A nanobody against the tRNA-binding arm domain of a bacterial valyl-tRNA synthetase

The starting design is a nanobody that sits against a helical face of its target, the tRNA-binding arm domain-containing protein of a bacterial valyl-tRNA synthetase, the enzyme that loads valine onto its tRNA. It uses all three of its binding loops, the CDRs, along with a few framework residues. Both chains are numbered sequentially from their first residue, so the nanobody numbers do not follow a standard antibody scheme.

Target sequence: MPLRELAAELYRLTRKVEDLEKRLAALGSAPSPERTTLEAELFQAKKDRDHLRKVLEAKKEKPLV

Starting nanobody sequence: EVQLVESGGGLVQAGDSLRLSCTASGRTKGLQLMAWFRQAPGKEREFVSVILWNSVETDYADSVRGRFSISADSAKNTVYLQMNSLKPEDTAVYYCAVVMDELDEEYGVEEFVIHWGQGTQVTVSS

Predicted starting complex, target first:
Amino acid sequence: MPLRELAAELYRLTRKVEDLEKRLAALGSAPSPERTTLEAELFQAKKDRDHLRKVLEAKKEKPLV
Amino acid sequence: EVQLVESGGGLVQAGDSLRLSCTASGRTKGLQLMAWFRQAPGKEREFVSVILWNSVETDYADSVRGRFSISADSAKNTVYLQMNSLKPEDTAVYYCAVVMDELDEEYGVEEFVIHWGQGTQVTVSS
Repeated sequence: MPLRELAAELYRLTRKVEDLEKRLAALGSAPSPERTTLEAELFQAKKDRDHLRKVLEAKKEKPLV
Repeated sequence: EVQLVESGGGLVQAGDSLRLSCTASGRTKGLQLMAWFRQAPGKEREFVSVILWNSVETDYADSVRGRFSISADSAKNTVYLQMNSLKPEDTAVYYCAVVMDELDEEYGVEEFVIHWGQGTQVTVSS
């Protein structure tokens, strides 16, 4: 994965996580179908971000040739 | 706790050069990469360039490759974007961004966090 694609995806996913967290905070703590949907979207976005974090860590540990 | 300060924007003519700077200050431990994005009026923010922190690895969007150069001064926690052969389509607000590992004290785990600078306006007239 080229560094530009990795950087763009990390930034996109991080922005998505931040947006979802703000929307959940504005929604409040009461259970609702909307809250459940946002929580599922947040979980998936964090999972995708953590995958790209592992890709980045692999780049830092391997010397470039 | 980390602050990003961008500078170097301005109004220039097509063909001119500008050099942008972004300095990270405060709690900068865990910095993984620094990047430049830009946003033109009515458009989505788009990737410009990235440098892997403490590395020679850099990359660029195709629209700026060969004209822009990213570099870093690790001792000053500063990244630069040298912009040569500027075109009117390069007109945008340029944002510095950093991706860092930060400890989430509530849950005791490290998370990737992105911090954005305030943006600096670059205007290129024909």

The contacts fall into two groups. Near the start of the target, the nanobody's V50 and F47 rest on a greasy patch that includes the target's L3 and A7, while F37 covers the target's Y11. D59, in CDR2, pairs with the target's R4 through its charge, and its side chain hydrogen-bonds to the backbone of the target's L3 and R4. Further along, the target offers a positively charged stretch: CDR3 residues D101 and E110 form salt bridges with R53, and E111 forms one with R49. F112 lies among L10, R49, R53 and L56, and Q32, L33 and L52 gather around L56 and K60. Everything here, the structures and the verdicts alike, was computed; no binding was measured.

The first mutant carried two mutations, L to Y at position 33 in CDR1 and D to W at position 59 in CDR2. The modelled interface deteriorated badly, and the starting design remained the running best. L33 had rested on the target's L56, and D59 had held the target's R4 and the nearby backbone. The model could not place the mutant with confidence, so no new contacts can be read. Losing the negative charge beside R4 probably hurt, though the two mutations were not separated.

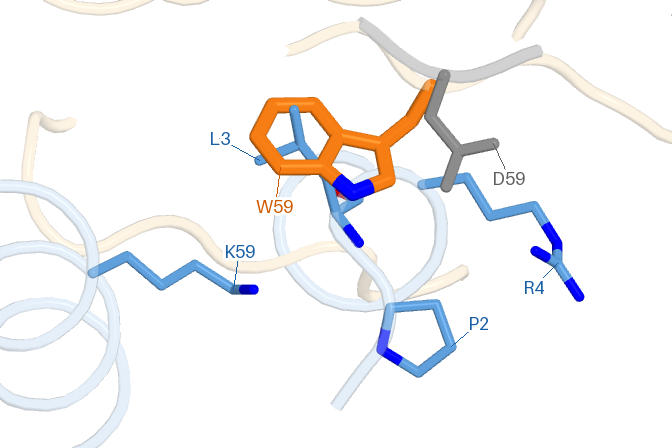
Close-up of D to W at position 59, laid onto the earlier design's pose, with the old side chain in gray, the new one in orange and the target's P2, L3, R4 and K59 in blue. These views use one predicted model apiece and draw its polar contacts as dashes; only those that persist from model to model count as bonds in the text.

The second mutant had one mutation, Q to E at position 32 in CDR1. It was predicted to be harmless, with no real change, and the starting design was kept. Q32 had touched the target's L56 and hydrogen-bonded to K60. E32 still touched both and formed a salt bridge with K60, but it also came close to the target's E57, which has the same charge. The attraction and the repulsion may roughly have cancelled.

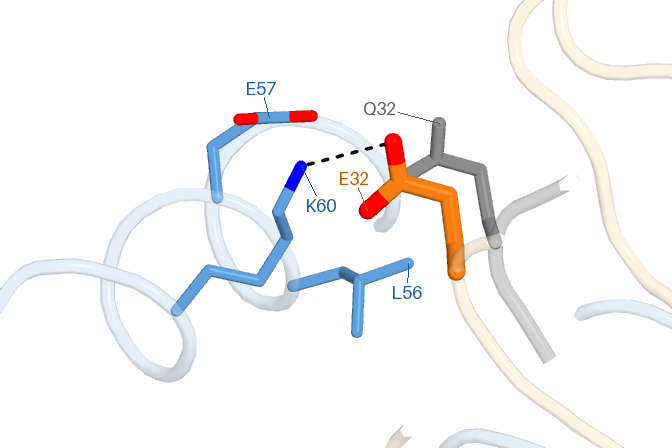
Close-up of Q to E at position 32, with the target's L56, E57 and K60.

Next came E to Y at position 57 in CDR2 together with F to G at position 112 in CDR3. This mutant was much less likely to bind, by the model, and the starting design stayed in place. The nanobody's E57 had paired with the target's K59 and touched L3, while F112 had covered L10, R49, R53 and L56. No reliable placement came back. Glycine has no side chain to replace the phenylalanine's greasy surface, a likely part of the loss, but the pair cannot be untangled.

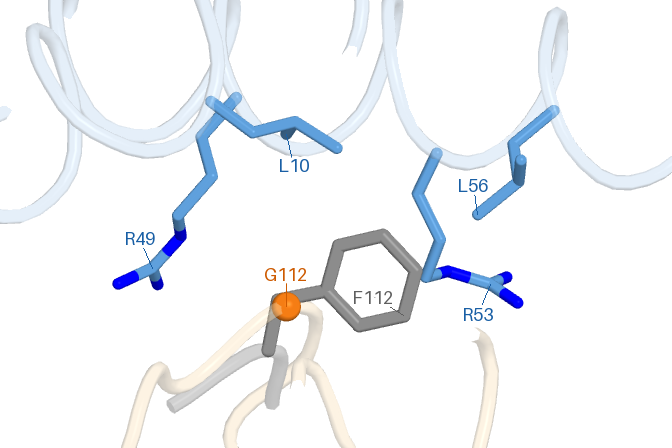
Close-up of F to G at position 112, with the target's L10, R49, R53 and L56.

The following mutant combined V to F at position 50 in CDR2 with V to K at position 98 in CDR3. The modelled interaction became far weaker, and the starting design held. V50 had nestled against the target's L3 and A7, whereas V98 had no steady contact with the target. The new placement was too uncertain to read. Phenylalanine may simply be too large for the space V50 filled, although the lysine could have contributed.

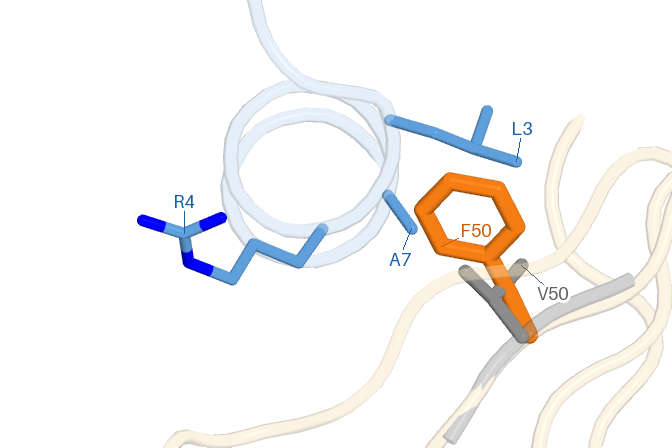
Close-up of V to F at position 50, laid onto the earlier design's pose, with the target's L3, R4 and A7.

Another mutant made three changes: L to A at position 52 in CDR2, and D to N at position 101 and V to Y at position 113, both in CDR3. Together they were predicted to be very harmful, so the starting design was still the one to beat. L52 had rested on the target's L56 and K60, D101 had paired with R53, and V113 had touched nothing steadily. The model gave no dependable arrangement of the mutant. Less greasy surface at 52 and a lost charge at 101 are both plausible causes, and nothing here separates them.

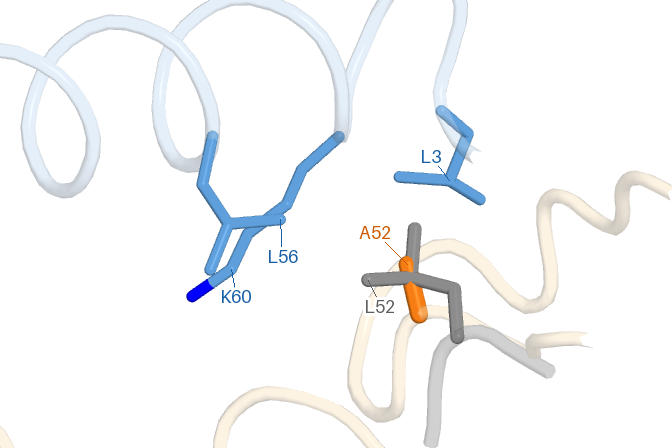
Close-up of L to A at position 52, with the target's L3, L56 and K60.

E to Q at position 110 in CDR3 was then tried alone. The modelled interface neither improved nor deteriorated appreciably, and the starting design was retained. E110 had paired with the target's R53 through its side chain and hydrogen-bonded to it through its own backbone. Q110 only grazed R53, while L33 gained a contact with the target's A7. The charge at 110 seems to have been worth little, perhaps because D101 also sat near R53.

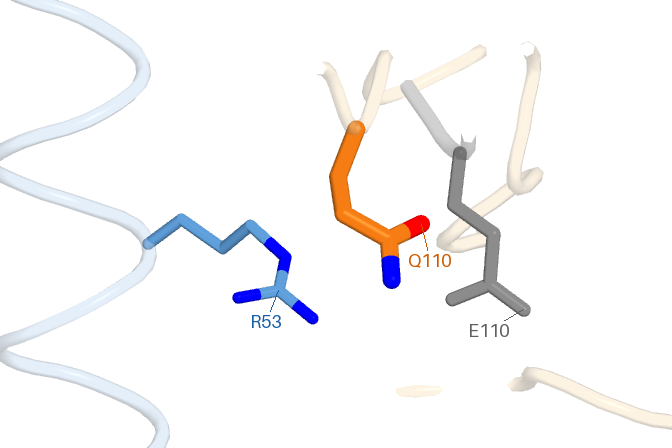
Close-up of E to Q at position 110, with the target's R53.

The next mutant brought together L to I at position 31 and Q to G at position 32, both in CDR1, and E to L at position 110 in CDR3. It was more likely to bind, by the model, and became the running best. The contacts do not explain why: residue 31 touched nothing steadily before or after, G32 only skimmed L56, L110 only skimmed R53, and L52 lost its contacts with L56 and K60. The gain belongs to the three mutations as a set.

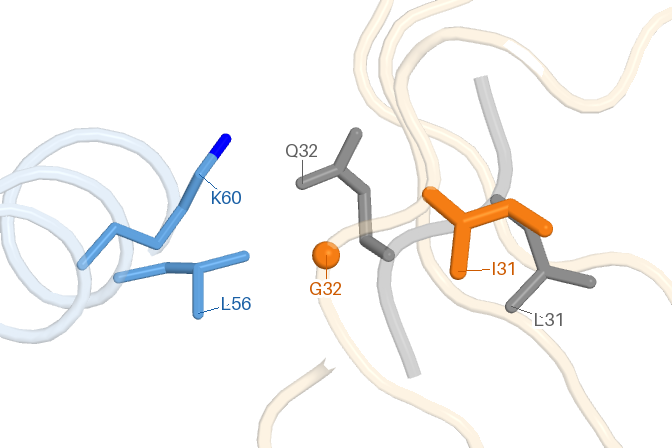
Close-up of Q to G at position 32 and L to I at position 31, with the target's L56 and K60.

On that background, D to W at position 59 was tried again, now with D to V at position 101 and L to W at position 110. The modelled interaction weakened drastically, and the running best was unchanged. D59 had still held the target's R4 and the backbone of L3 and R4; D101 had paired with R53 while lying near the like-charged E57 of the target. The mutant had no trustworthy placement. Removing two negative charges that faced arginines fits the loss, but the bulky W110 may share the blame.

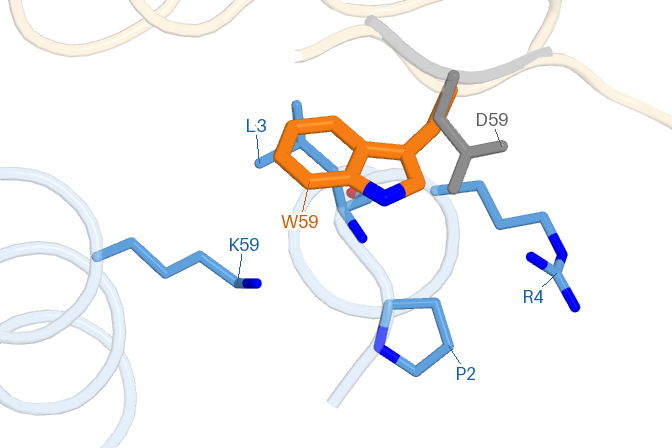
Close-up of D to W at position 59, laid onto the earlier design's pose, with the target's P2, L3, R4 and K59.

V to I at position 99 in CDR3 followed as a single mutation. The modelled interface improved, and this mutant became the running best. V99 had rested on the target's L10, and I99 did the same, while the nanobody's F112 gained a contact with the target's L52. Isoleucine is slightly larger and just as greasy, which probably suits a leucine neighbour.

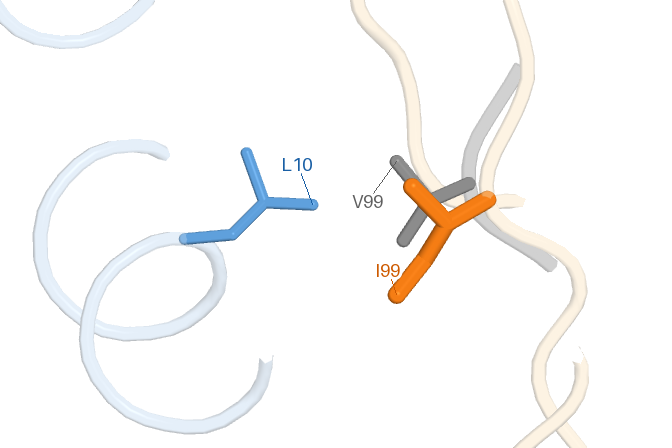
Close-up of V to I at position 99, with the target's L10.

The next mutant took T to V at position 58 and D to S at position 59 in CDR2, plus D to G at position 101 in CDR3. It was predicted to be severely harmful, and the running best stood. V58 skimmed the target's L3 just as T58 had. S59 still touched L3 and R4 but lost the salt bridge and the hydrogen bonds, and G101 lost its contact with R53. The nanobody's D62 newly paired with R4, and L52 reached L3. Serine carries no charge to offer R4, the likeliest weakness, though G101 clouds the reading.

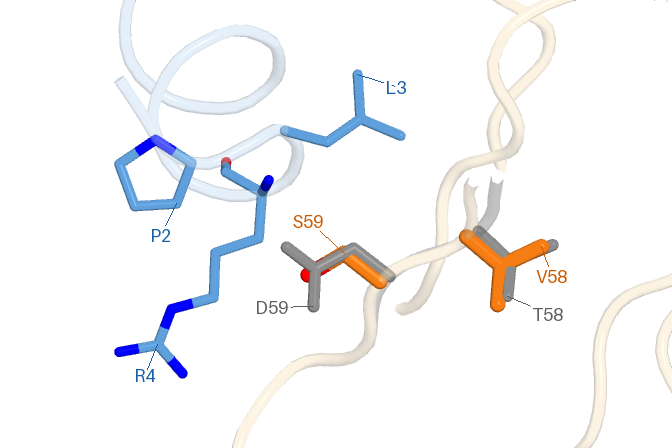
Close-up of D to S at position 59 and T to V at position 58, with the target's P2, L3 and R4.

V to D at position 50 and I to F at position 51, neighbours in CDR2, were then changed together. By the model, binding became much less likely, and the running best was kept. V50 had lain on the target's L3 and A7, and I51 had only brushed L3. The mutant could not be placed confidently. A charged aspartate is a poor match for a greasy patch, which may account for much of the damage.

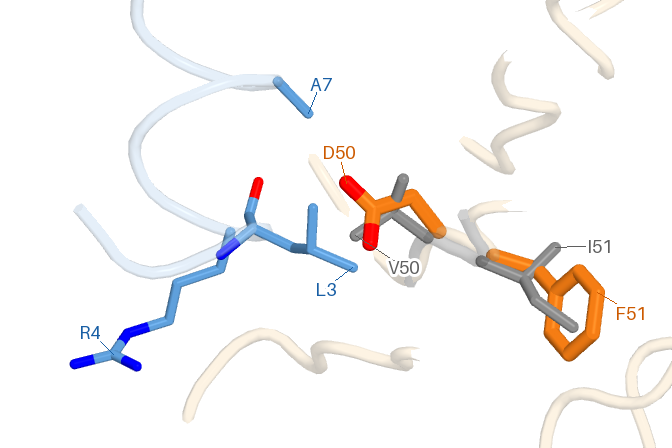
Close-up of V to D at position 50 and I to F at position 51, laid onto the earlier design's pose, with the target's L3, R4 and A7.

F to Y at position 112 in CDR3 was tested by itself. The modelled interface deteriorated plainly, though not drastically, and the running best stayed. F112 had touched the target's L10, R49, L52, R53 and L56. Y112 kept L10, R53 and L56, lost R49 and L52, and gained a hydrogen bond to the target's E57. The added polar group probably cost more in this mostly greasy spot than the bond returned.

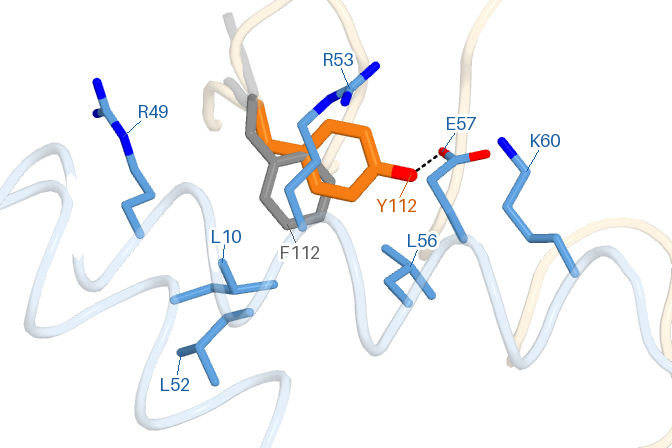
Close-up of F to Y at position 112, with the target's L10, R49, L52, R53, L56, E57 and K60.

Three mutations came next: G to N at position 32 and L to Q at position 33 in CDR1, and T to L at position 58 in CDR2. They were predicted to be strongly harmful as a group, leaving the running best as it was. N32 gained hydrogen bonds to the target's E57 and, through its own backbone, to K60. Q33 gave up L6 and L56 for Y11, and L58 still only brushed L3. Elsewhere, F47 lost A7 and the nanobody's E57 lost L3. Polar glutamine in place of greasy leucine is a plausible cause, but not an isolated one.

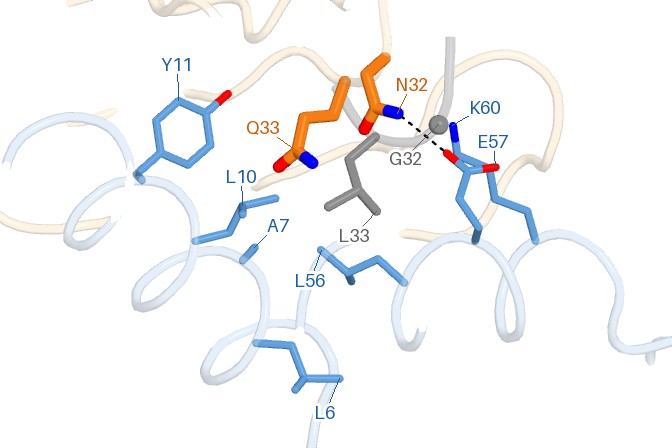
Close-up of L to Q at position 33 and G to N at position 32, with the target's L6, A7, L10, Y11, L56, E57 and K60.

V to L at position 50 was a single mutation in CDR2. The modelled interaction became far weaker, and the running best survived. V50 had rested on the target's L3 and A7; L50 had no confident placement. Leucine is as greasy as valine but larger, so the space here is probably tight.

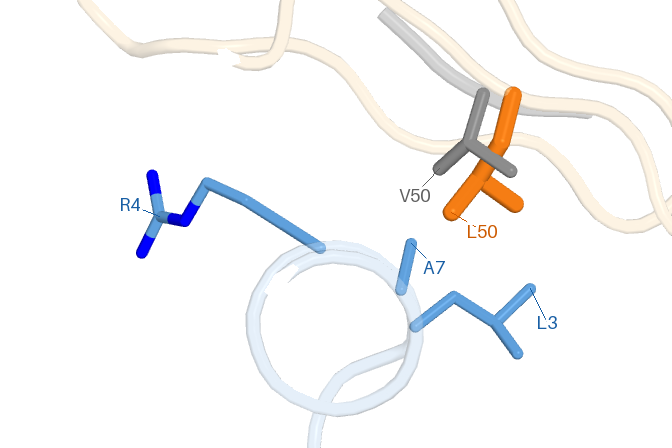
Close-up of V to L at position 50, with the target's L3, R4 and A7.

Two CDR3 mutations were then paired, Y to G at position 107 and F to L at position 112. The mutant was more likely to bind, by the model, and took over as the running best. Residue 107 had no steady target contact before or after. L112 kept L10 and R53 but let go of R49, L52 and L56, while V109 gained a contact with R53. Leucine keeps position 112 greasy without an aromatic ring, which may suit it, but G107 could equally have helped.

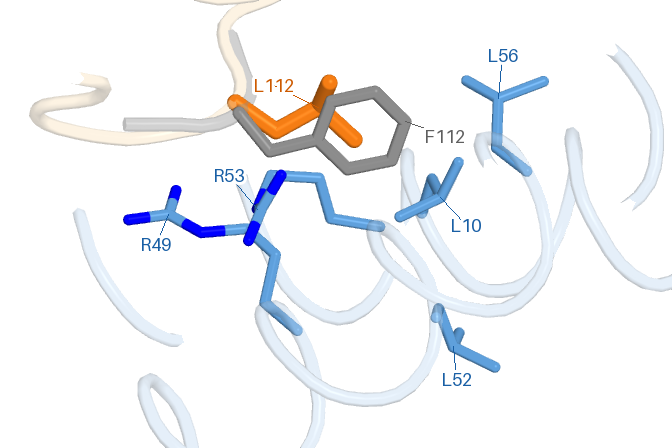
Close-up of F to L at position 112, with the target's L10, R49, L52, R53 and L56.

L to Y at position 103 and G to N at position 108, also in CDR3, were tried together. They were predicted to be harmless, with no clear gain, so the running best was not replaced. Neither position touched the target steadily before or after, which fits the flat result, although L112 gained a contact with L56.

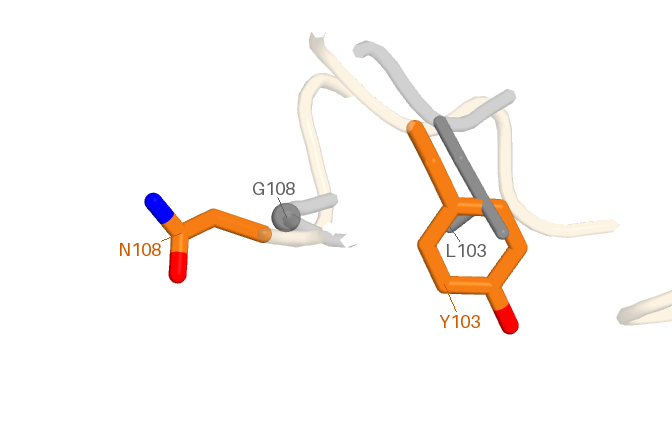
Close-up of L to Y at position 103 and G to N at position 108, where no target residue is close enough to be drawn.

The overall best was therefore the mutant that added Y to G at 107 and F to L at 112. It also carried the earlier changes at 31, 32, 99 and 110, and its predicted interface was far better than that of the starting design.

Best nanobody sequence: EVQLVESGGGLVQAGDSLRLSCTASGRTKGIGLMAWFRQAPGKEREFVSVILWNSVETDYADSVRGRFSISADSAKNTVYLQMNSLKPEDTAVYYCAVIMDELDEEGGVLELVIHWGQGTQVTVSS

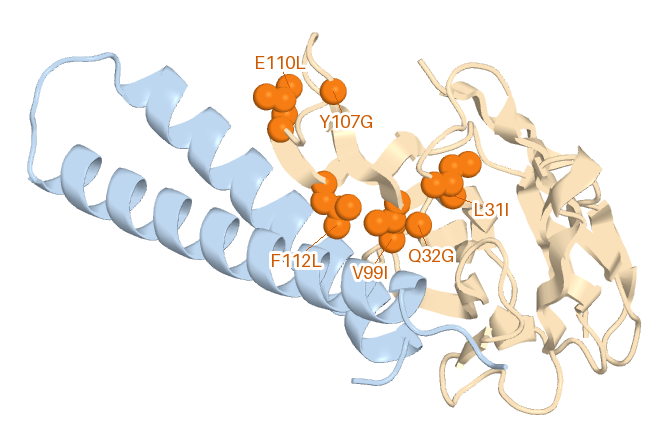
The whole final complex, with the target in pale blue, the nanobody in pale orange and the side chains that differ from the start shown as orange spheres.

What the predictions favor at this target is a snug, greasy contact flanked by well-placed negative charge. Position 50 wants valine: leucine alone was very harmful, and phenylalanine and aspartate failed in combinations. Position 59 appears to want aspartate, facing the target's R4; tryptophan and serine both failed there, though always alongside other changes. Position 112 favors a greasy side chain. Tyrosine alone was worse than phenylalanine, glycine failed in a pair, and leucine did well alongside G107. At position 99, isoleucine was better than valine on its own, against L10.

Other lessons are softer. Leucine at 33 looks worth keeping, since tyrosine and glutamine both appeared only in failed combinations. The same holds for leucine at 52, glutamate at 57 and aspartate at 101, whose replacements were never tested alone. Position 110 does not seem to need its charge, and position 32 tolerated glutamate and, within a successful set, glycine. F37, F47, E111 and I114 keep their contacts in the best model but were never varied. The predictions advise against extra bulk or charge at 50, and against giving up the negative charge at 59.